The target is molybdenum cofactor biosynthesis protein MoaE from Sphingomonadales.

Target sequence: MMPIVARLEPGPLKPDAELAAFLDNLDGEGAVVTFVGVARPTARDGQSVNGLFLDHYPGMTETTLRDIASACAAKHGDLAIRVAHRSGHVVPGEPIVFTAVAATHRGAAFDAASELMDRLKSEAAFWKREDRADGSVWIEPSAEDRAALEKWSDNARDR

Starting minibinder sequence: MLTASQQTLLREYRRFAAFFPEITPEDEEEFIRQLREKDEEELAHPLAHMRRLRAIIERRAAQ

Predicted complex (target, then binder):
């Protein structure tokens, strides 16, 4: 099993470099799925967004990223996963997160990539602040983000 | 030194850290420095979030 790479990046992410590094370390996998999250210029309520500030909890945030990635990899067949997550101040248009998943076949790669992002959006440990024209707003995971986790529940039969 | 809000958040951090040996005393020292720079409004939102994360990790550890 390839190692899990999960790290914080305080500077601008370089998704092309992250993908190249991931591809260089494949060991016979036939499918790679990658996702790049990008900071949007508009908040959900329609307000213009000037920036996003992602303050991390020392040690805790990066550990949480690794725990999420490791659990997802194990669940979907001991897959290789790479996560690089931006911290600090992010402007609209900049990448926030890079993920890549490698599997023998595409089905597992897509499923793992989808669960990985659902968990990162809800469970990644950041102080999140959205800087808007009318002032700053602290952001919690949305009800939609939390609801997305229900399809990955071990107790899904009880839904 | 630390206010009641700051002490509460530090306790939640420590409960989380107890599950992860890779979280070091130096990480905690830096977290304490970070707490001293935050006002009460800044601290209110992280507390609820950290409690949810701790609950998630505790549930996984019980499986």
């Amino acid at each position: 099993m390839m190692p899990i790479v999960a790290r914080l990046e305080p500077g601008p992410l370089k998704p092309d470099a992250e993908l190249a590094a991931f591809l260089d370390n494949l060991d016979g996998e036939g499918a790679v799925v990658t996702f790049v999250g990008v900071a949007r210029p508009t908040a959900r309520d329609g307000q213009s967004v000037n920036g996003l500030f992602l303050d991390h909890y020392p040690g805790m945030t990066e550990t949480t990223l690794r725990d999420i990635a490791s659990a997802c990899a194990a669940k979907h067949g001991d897959l290789a996963i790479r996560v690089a997550h931006r911290s600090g101040h992010v402007v609209p248009g900049e990448p926030i997160v890079f993920t890549a998943v490698a599997a023998t076949h595409r089905g597992a790669a897509f499923d793992a990539a989808s669960e990985l992002m659902d968990r990162l959006k809800s469970e990644a440990a950041f102080w999140k602040r959205e800087d808007r024209a009318d002032g700053s707003v602290w952001i919690e995971p949305s009800a939609e983000d939390r609801a997305a986790l229900e399809k990955w529940s071990d107790n899904a039969r009880d839904r | 030194m630390l206010t009641a809000s700051q002490q509460t958040l530090l306790r939640e951090y420590r409960r989380f850290a107890a599950f992860f040996p890779e979280i070091t005393p130096e990480d905690e020292e830096e977290f304490i420095r970070q707490l001293r720079e935050k006002d009460e409004e800044e601290l209110a939102h992280p507390l609820a979030h950290m409690r949810r994360l701790r609950a998630i990790i505790e549930r996984r550890a019980a499986q």

All structures and changes in binding described here are computed predictions rather than measurements.

Trial 1 makes the binder mutations E30->P and M50->Y, and their predicted effect on binding, judged against the starting design, is a large reduction. Binder M50 lies against target Y57 and M60, whereas the tyrosine finds no stable contact. Binder P30 still touches target P58, but proline may distort the second helix. Either mutation could be responsible, and the starting design remains the reference, the best design so far.

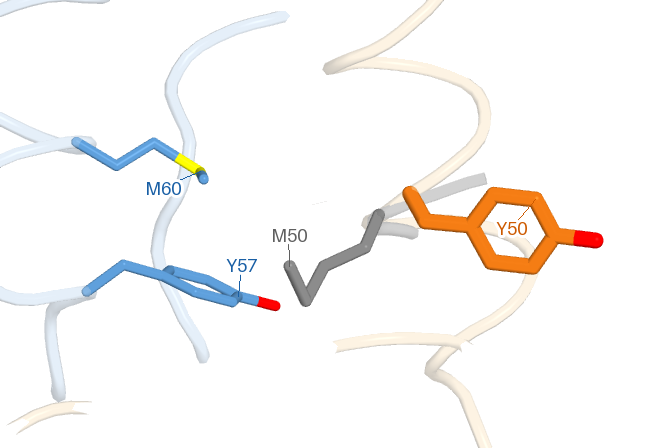
M50->Y is shown with the old side chain in gray, the new one in orange and target Y57 and M60 in blue. Only one of the repeated predictions is pictured each time, with dashes for its possible hydrogen bonds; the text goes by what most predictions agree on, which may be fewer bonds.

In trial 2, introducing E42->L and P46->E lowers the binder's predicted affinity. The leucine preserves the contact with target W138. The glutamate keeps the proline's contact with target W127 and adds Y57, but brings a negative charge close to target D55. Repulsion there may contribute, as may the loss of hydrogen bonds from binder Q34 to target D55 and the H56 backbone.

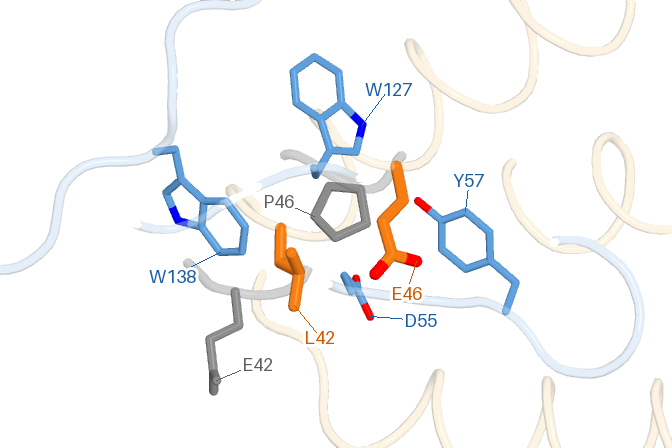
P46->E and E42->L are shown with target D55, Y57, W127 and W138.

Trial 3 compares L9->R and P46->L with the reference, and modelled binding is far worse. Binder L9 only grazes target W127, and the arginine makes no lasting contact. Binder L46 reaches target Y57 as well as W127, while binder Q34 again loses both hydrogen bonds. A larger side chain at position 46 may therefore displace Q34 even without a charge.

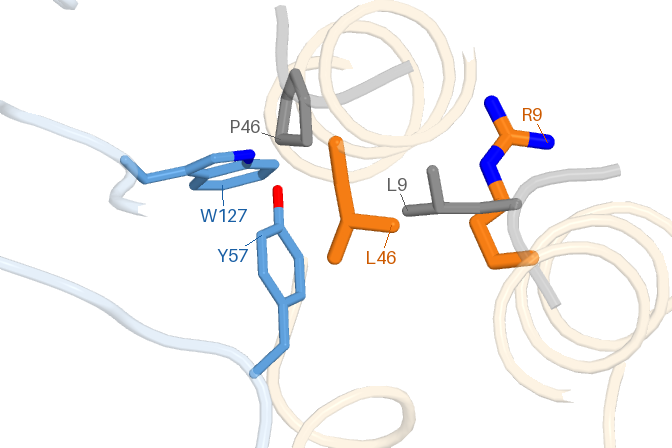
P46->L and L9->R are shown with target Y57 and W127.

In trial 4, binding after H45->K and H49->Q is predicted to improve. Binder H45 rests only on target W138; the lysine also hydrogen-bonds to that residue's backbone and extends along target I139 and E140. Binder H49 merely brushes the surface, whereas the glutamine sits against target A125 and hydrogen-bonds to Y57 and the F126 backbone. These flexible polar side chains appear to reach loop groups that the histidines engage poorly. Both mutations enter the reference, their separate contributions unresolved.

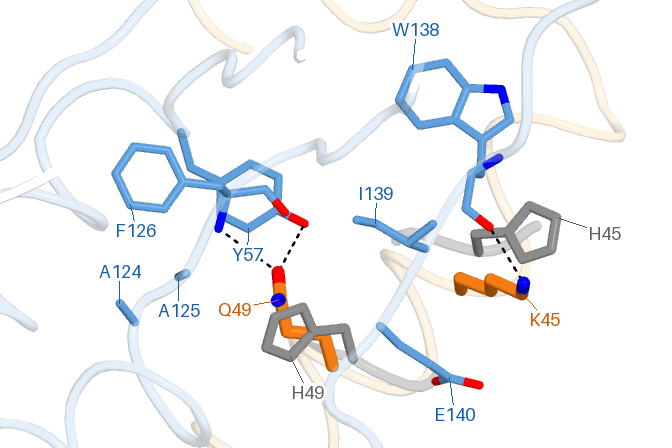
H49->Q and H45->K are shown with target Y57, A125, F126, W138, I139 and E140.

Trial 5 pairs P46->K with M50->V, and the computed effect on binding is unfavorable. The valine retains the methionine's contacts with target Y57 and M60. The lysine forms a salt bridge with target D55, but binder Q34 gives up its bonds to D55 and the target H56 backbone. The new charge pair seems to replace existing interactions rather than add to them.

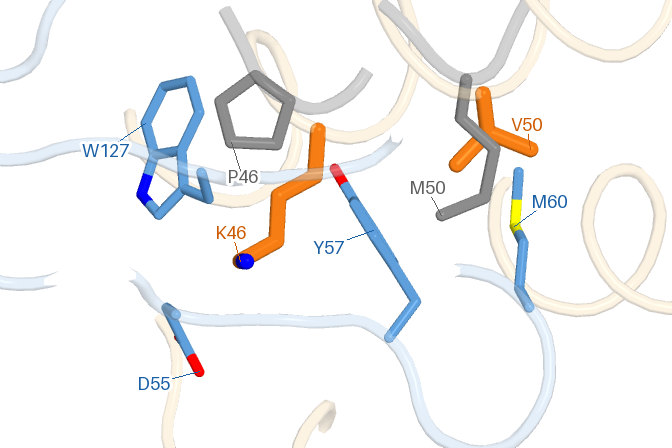
P46->K and M50->V are shown with target D55, Y57, M60 and W127.

In trial 6, the predicted effect of K45->I and Q49->V is a large reduction in binding. The isoleucine still meets target W138 and E140, but the valine only skims target A124 and P141. Neither side chain can hydrogen-bond, and the bonds to target Y57 and the F126 and W138 backbones disappear. This supports a role for polar groups at one or both positions.

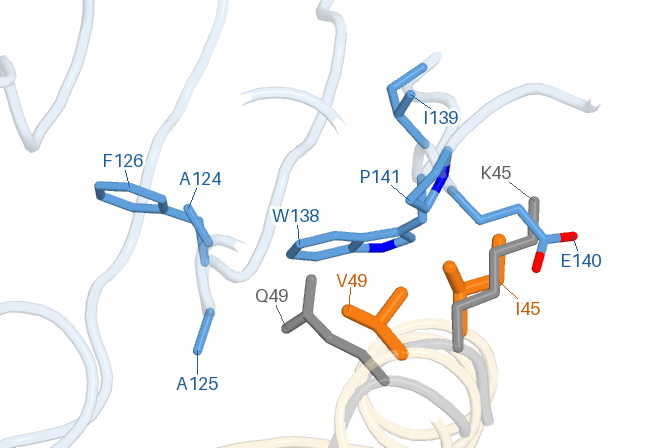
K45->I and Q49->V are shown with target A124, F126, W138, E140 and P141.

Trial 7 introduces F31->H and M50->Y, which lower the expected affinity. Binder F31 covers target Y57 and P58, while the smaller, more polar histidine retains only P58. This time binder Y50 keeps the contacts with target Y57 and M60, so tyrosine does not always vacate that site. Poorer nonpolar coverage of target Y57 is a plausible cause.

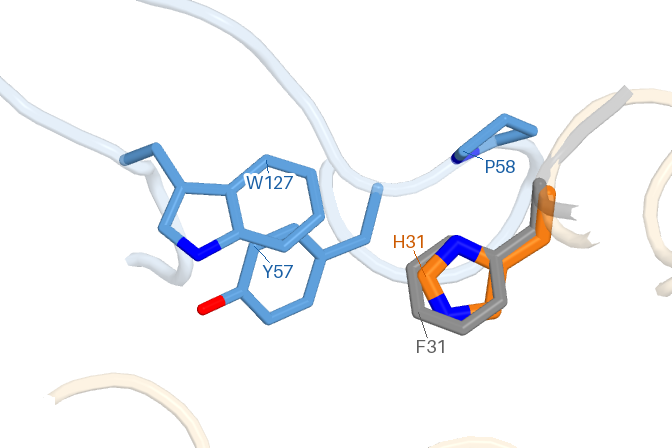
F31->H is shown with target Y57, P58 and W127.

Trial 8 sets F16->V and I56->N against the reference, and predicted binding is about equivalent. The valine still contacts target M60, and the asparagine adds a hydrogen bond to the existing contact with target E123. Meanwhile, binder L53 leaves target M60, E123 and A125 for T64. Gains and losses may cancel, and the reference is unchanged.

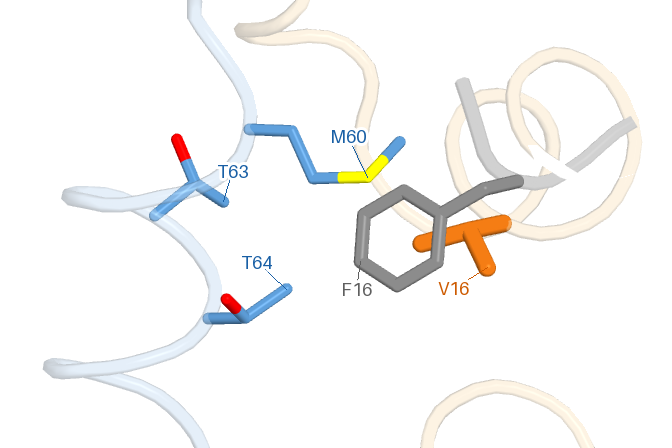
F16->V is shown with target M60, T63 and T64.

In trial 9, binding after Q34->M and P46->M is predicted to stay about the same. Binder position 34 loses its hydrogen bonds to target D55, W127 and the H56 backbone. Both methionines lie against target Y57, and binder M46 keeps the contact with target W127. Nonpolar packing may compensate, so the glutamine's bonds do not appear indispensable. Neither mutation is carried forward.

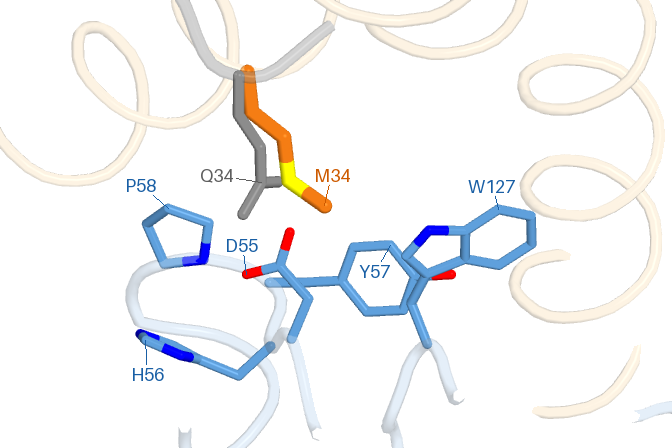
Q34->M is shown with target D55, H56, Y57, P58 and W127.

Trial 10 combines K45->V and I57->P, with a strongly unfavorable computed effect on binding. The short valine touches only target E140, losing the lysine's contacts with W138 and I139, including the backbone hydrogen bond. Binder I57 has only marginal contact with target D67, so the proline removes little from the interface, but it may disrupt the third helix.

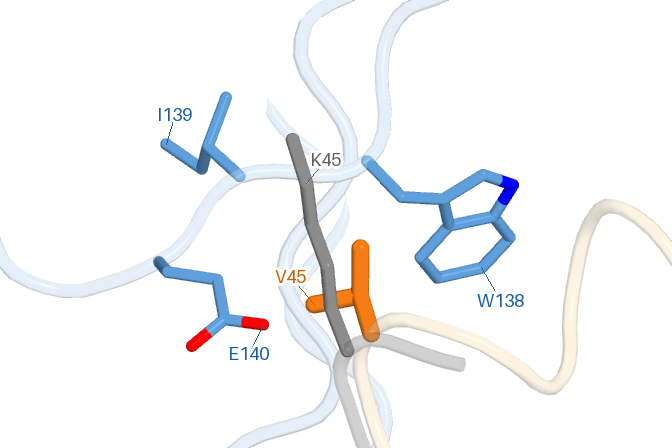
K45->V is shown with target W138, I139 and E140.

In trial 11, the modelled effect of F31->Q and P46->Y is a large reduction in binding. The glutamine keeps target P58 but loses Y57, as histidine does at this position. Binder Y46 gains hydrogen bonds to target D55 and Y57, the latter through its own backbone, while binder Q34 loses its bonds to target D55 and H56. The added contacts apparently fail to offset these losses.

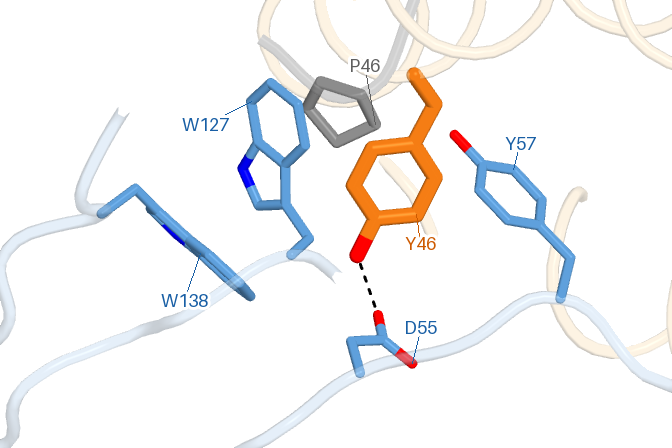
P46->Y is shown with target D55, Y57, W127 and W138.

In trial 12, introducing F16->Y and K38->L sharply lowers predicted affinity. The tyrosine stays on target M60 and adds a hydrogen bond to T64, and the leucine keeps the lysine's contact with target W127. These direct contacts do not explain the drop. Loss of the bonds from binder Q34 to target D55 and W127 may matter, as may removing a positive charge near D55.

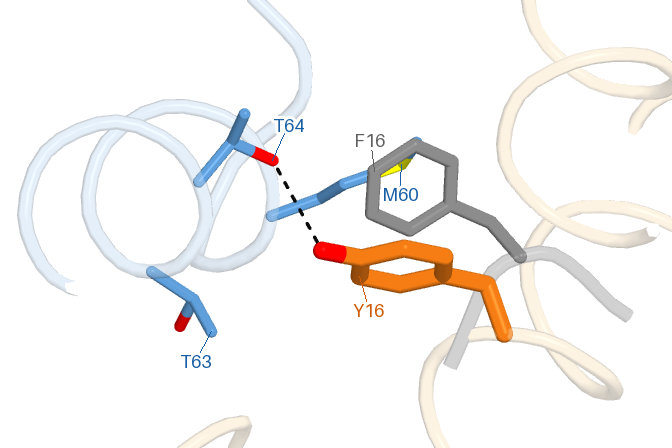
F16->Y is shown with target M60, T63 and T64.

Trial 13 compares D27->Y and K38->W with the reference, and computed binding is worse. The tyrosine meets target P58 and G59, as the aspartate does. The tryptophan contacts target Y57 in place of W127, and binder L9 and Q34 also lose W127. The bulky ring may disturb the packing around that target residue.

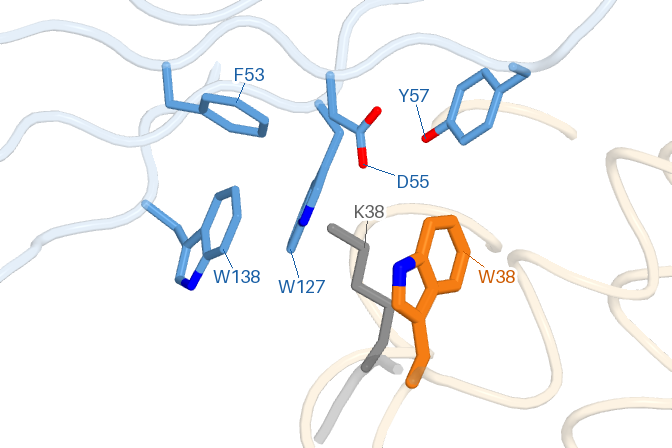
K38->W is shown with target F53, D55, Y57, W127 and W138.

In trial 14, binding after M50->V and L53->I is predicted to improve. The valine maintains contact with target Y57 and M60, and the isoleucine keeps target M60 and A125 while releasing E123. No new contact accounts for the gain, although the branched side chains may fit this nonpolar patch more closely. Both mutations join the reference. Since trial 5 also contains M50->V, the result there may reflect P46->K or the absence of L53->I.

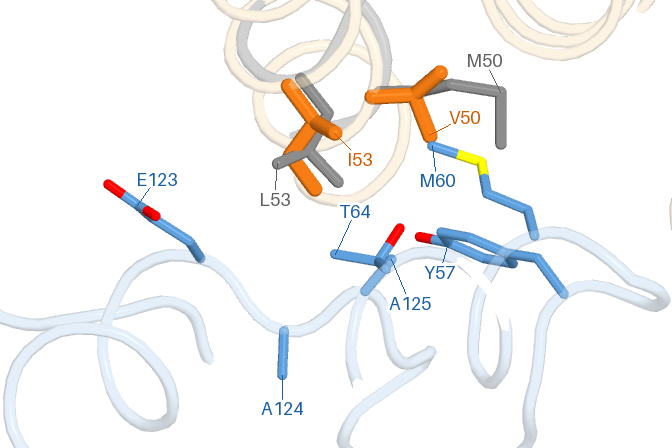
L53->I and M50->V are shown with target Y57, M60, T64, E123, A124 and A125.

Trial 15 pairs Q34->M with P46->K, and the predicted effect on binding is unfavorable. The methionine exchanges the glutamine's hydrogen bonds for contact with target Y57. Binder K46 and K38 both form salt bridges with target D55, while binder L9, L35 and K38 lose target W127. Lysine may compensate less well than the methionine at position 46 in trial 9, although the references differ.

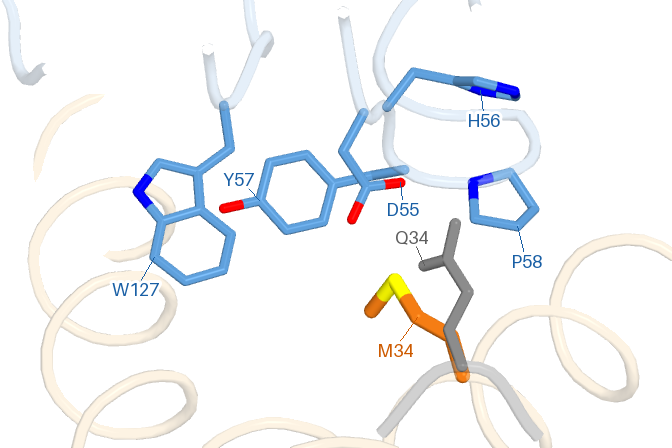
Q34->M is shown beside target D55, H56, Y57, P58 and W127.

In trial 16, the expected effect of E37->R and P46->K is a reduction in binding. Binder position 37 has no persistent target contact before or after. The lysine leaves the proline's partner, target W127, for Y57 and a salt bridge with D55, and binder Q34 loses its bonds to target D55 and H56. Competition around D55 is again a plausible cost.

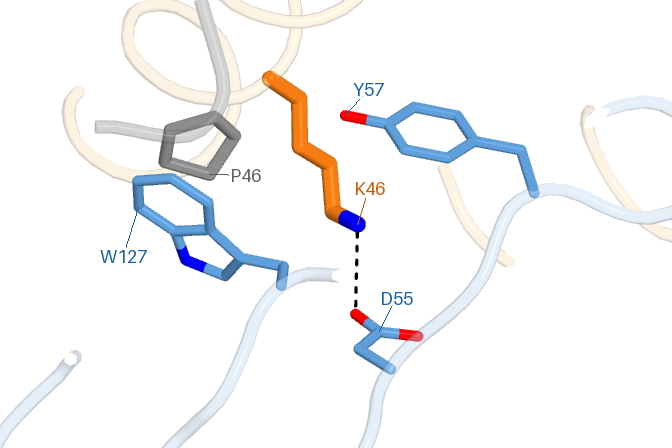
P46->K is shown with target D55, Y57 and W127.

The best design overall is that of trial 14, which carries H45->K, H49->Q, M50->V and L53->I. It is predicted to bind better than the starting design, and its interface is modelled with confidence.

Final sequence: MLTASQQTLLREYRRFAAFFPEITPEDEEEFIRQLREKDEEELAKPLAQVRRIRAIIERRAAQ

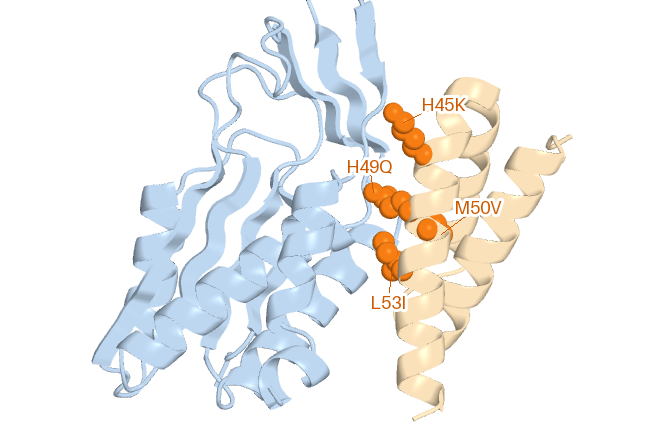
The final complex is shown with the target in pale blue, the binder in pale orange and the side chains that differ from the start as orange spheres.

Against this target, the predictions favor nonpolar packing bordered by flexible hydrogen-bonding side chains. Binder F31 covers target Y57 and P58, while the compact V50 and I53 together cover target Y57, M60 and A125. Long polar side chains suit binder positions 45 and 49, where lysine reaches the target W138 backbone and glutamine reaches target Y57 and the F126 backbone. Around target D55 and W127, the favored arrangement is binder Q34, K38 and a small P46, although paired methionines at 34 and 46 are tolerated. Binder Y13 bonds to the target P58 backbone and binder R60 pairs with target D67, but neither is tested by mutation.

The predictions disfavor designs with charged residues, leucine or tyrosine at binder position 46, polar replacements at 31, branched nonpolar residues at 45 and 49, leucine or tryptophan at 38, tyrosine at 50, or new prolines within helices. Because every trial changes two residues, these preferences for individual positions remain inferences.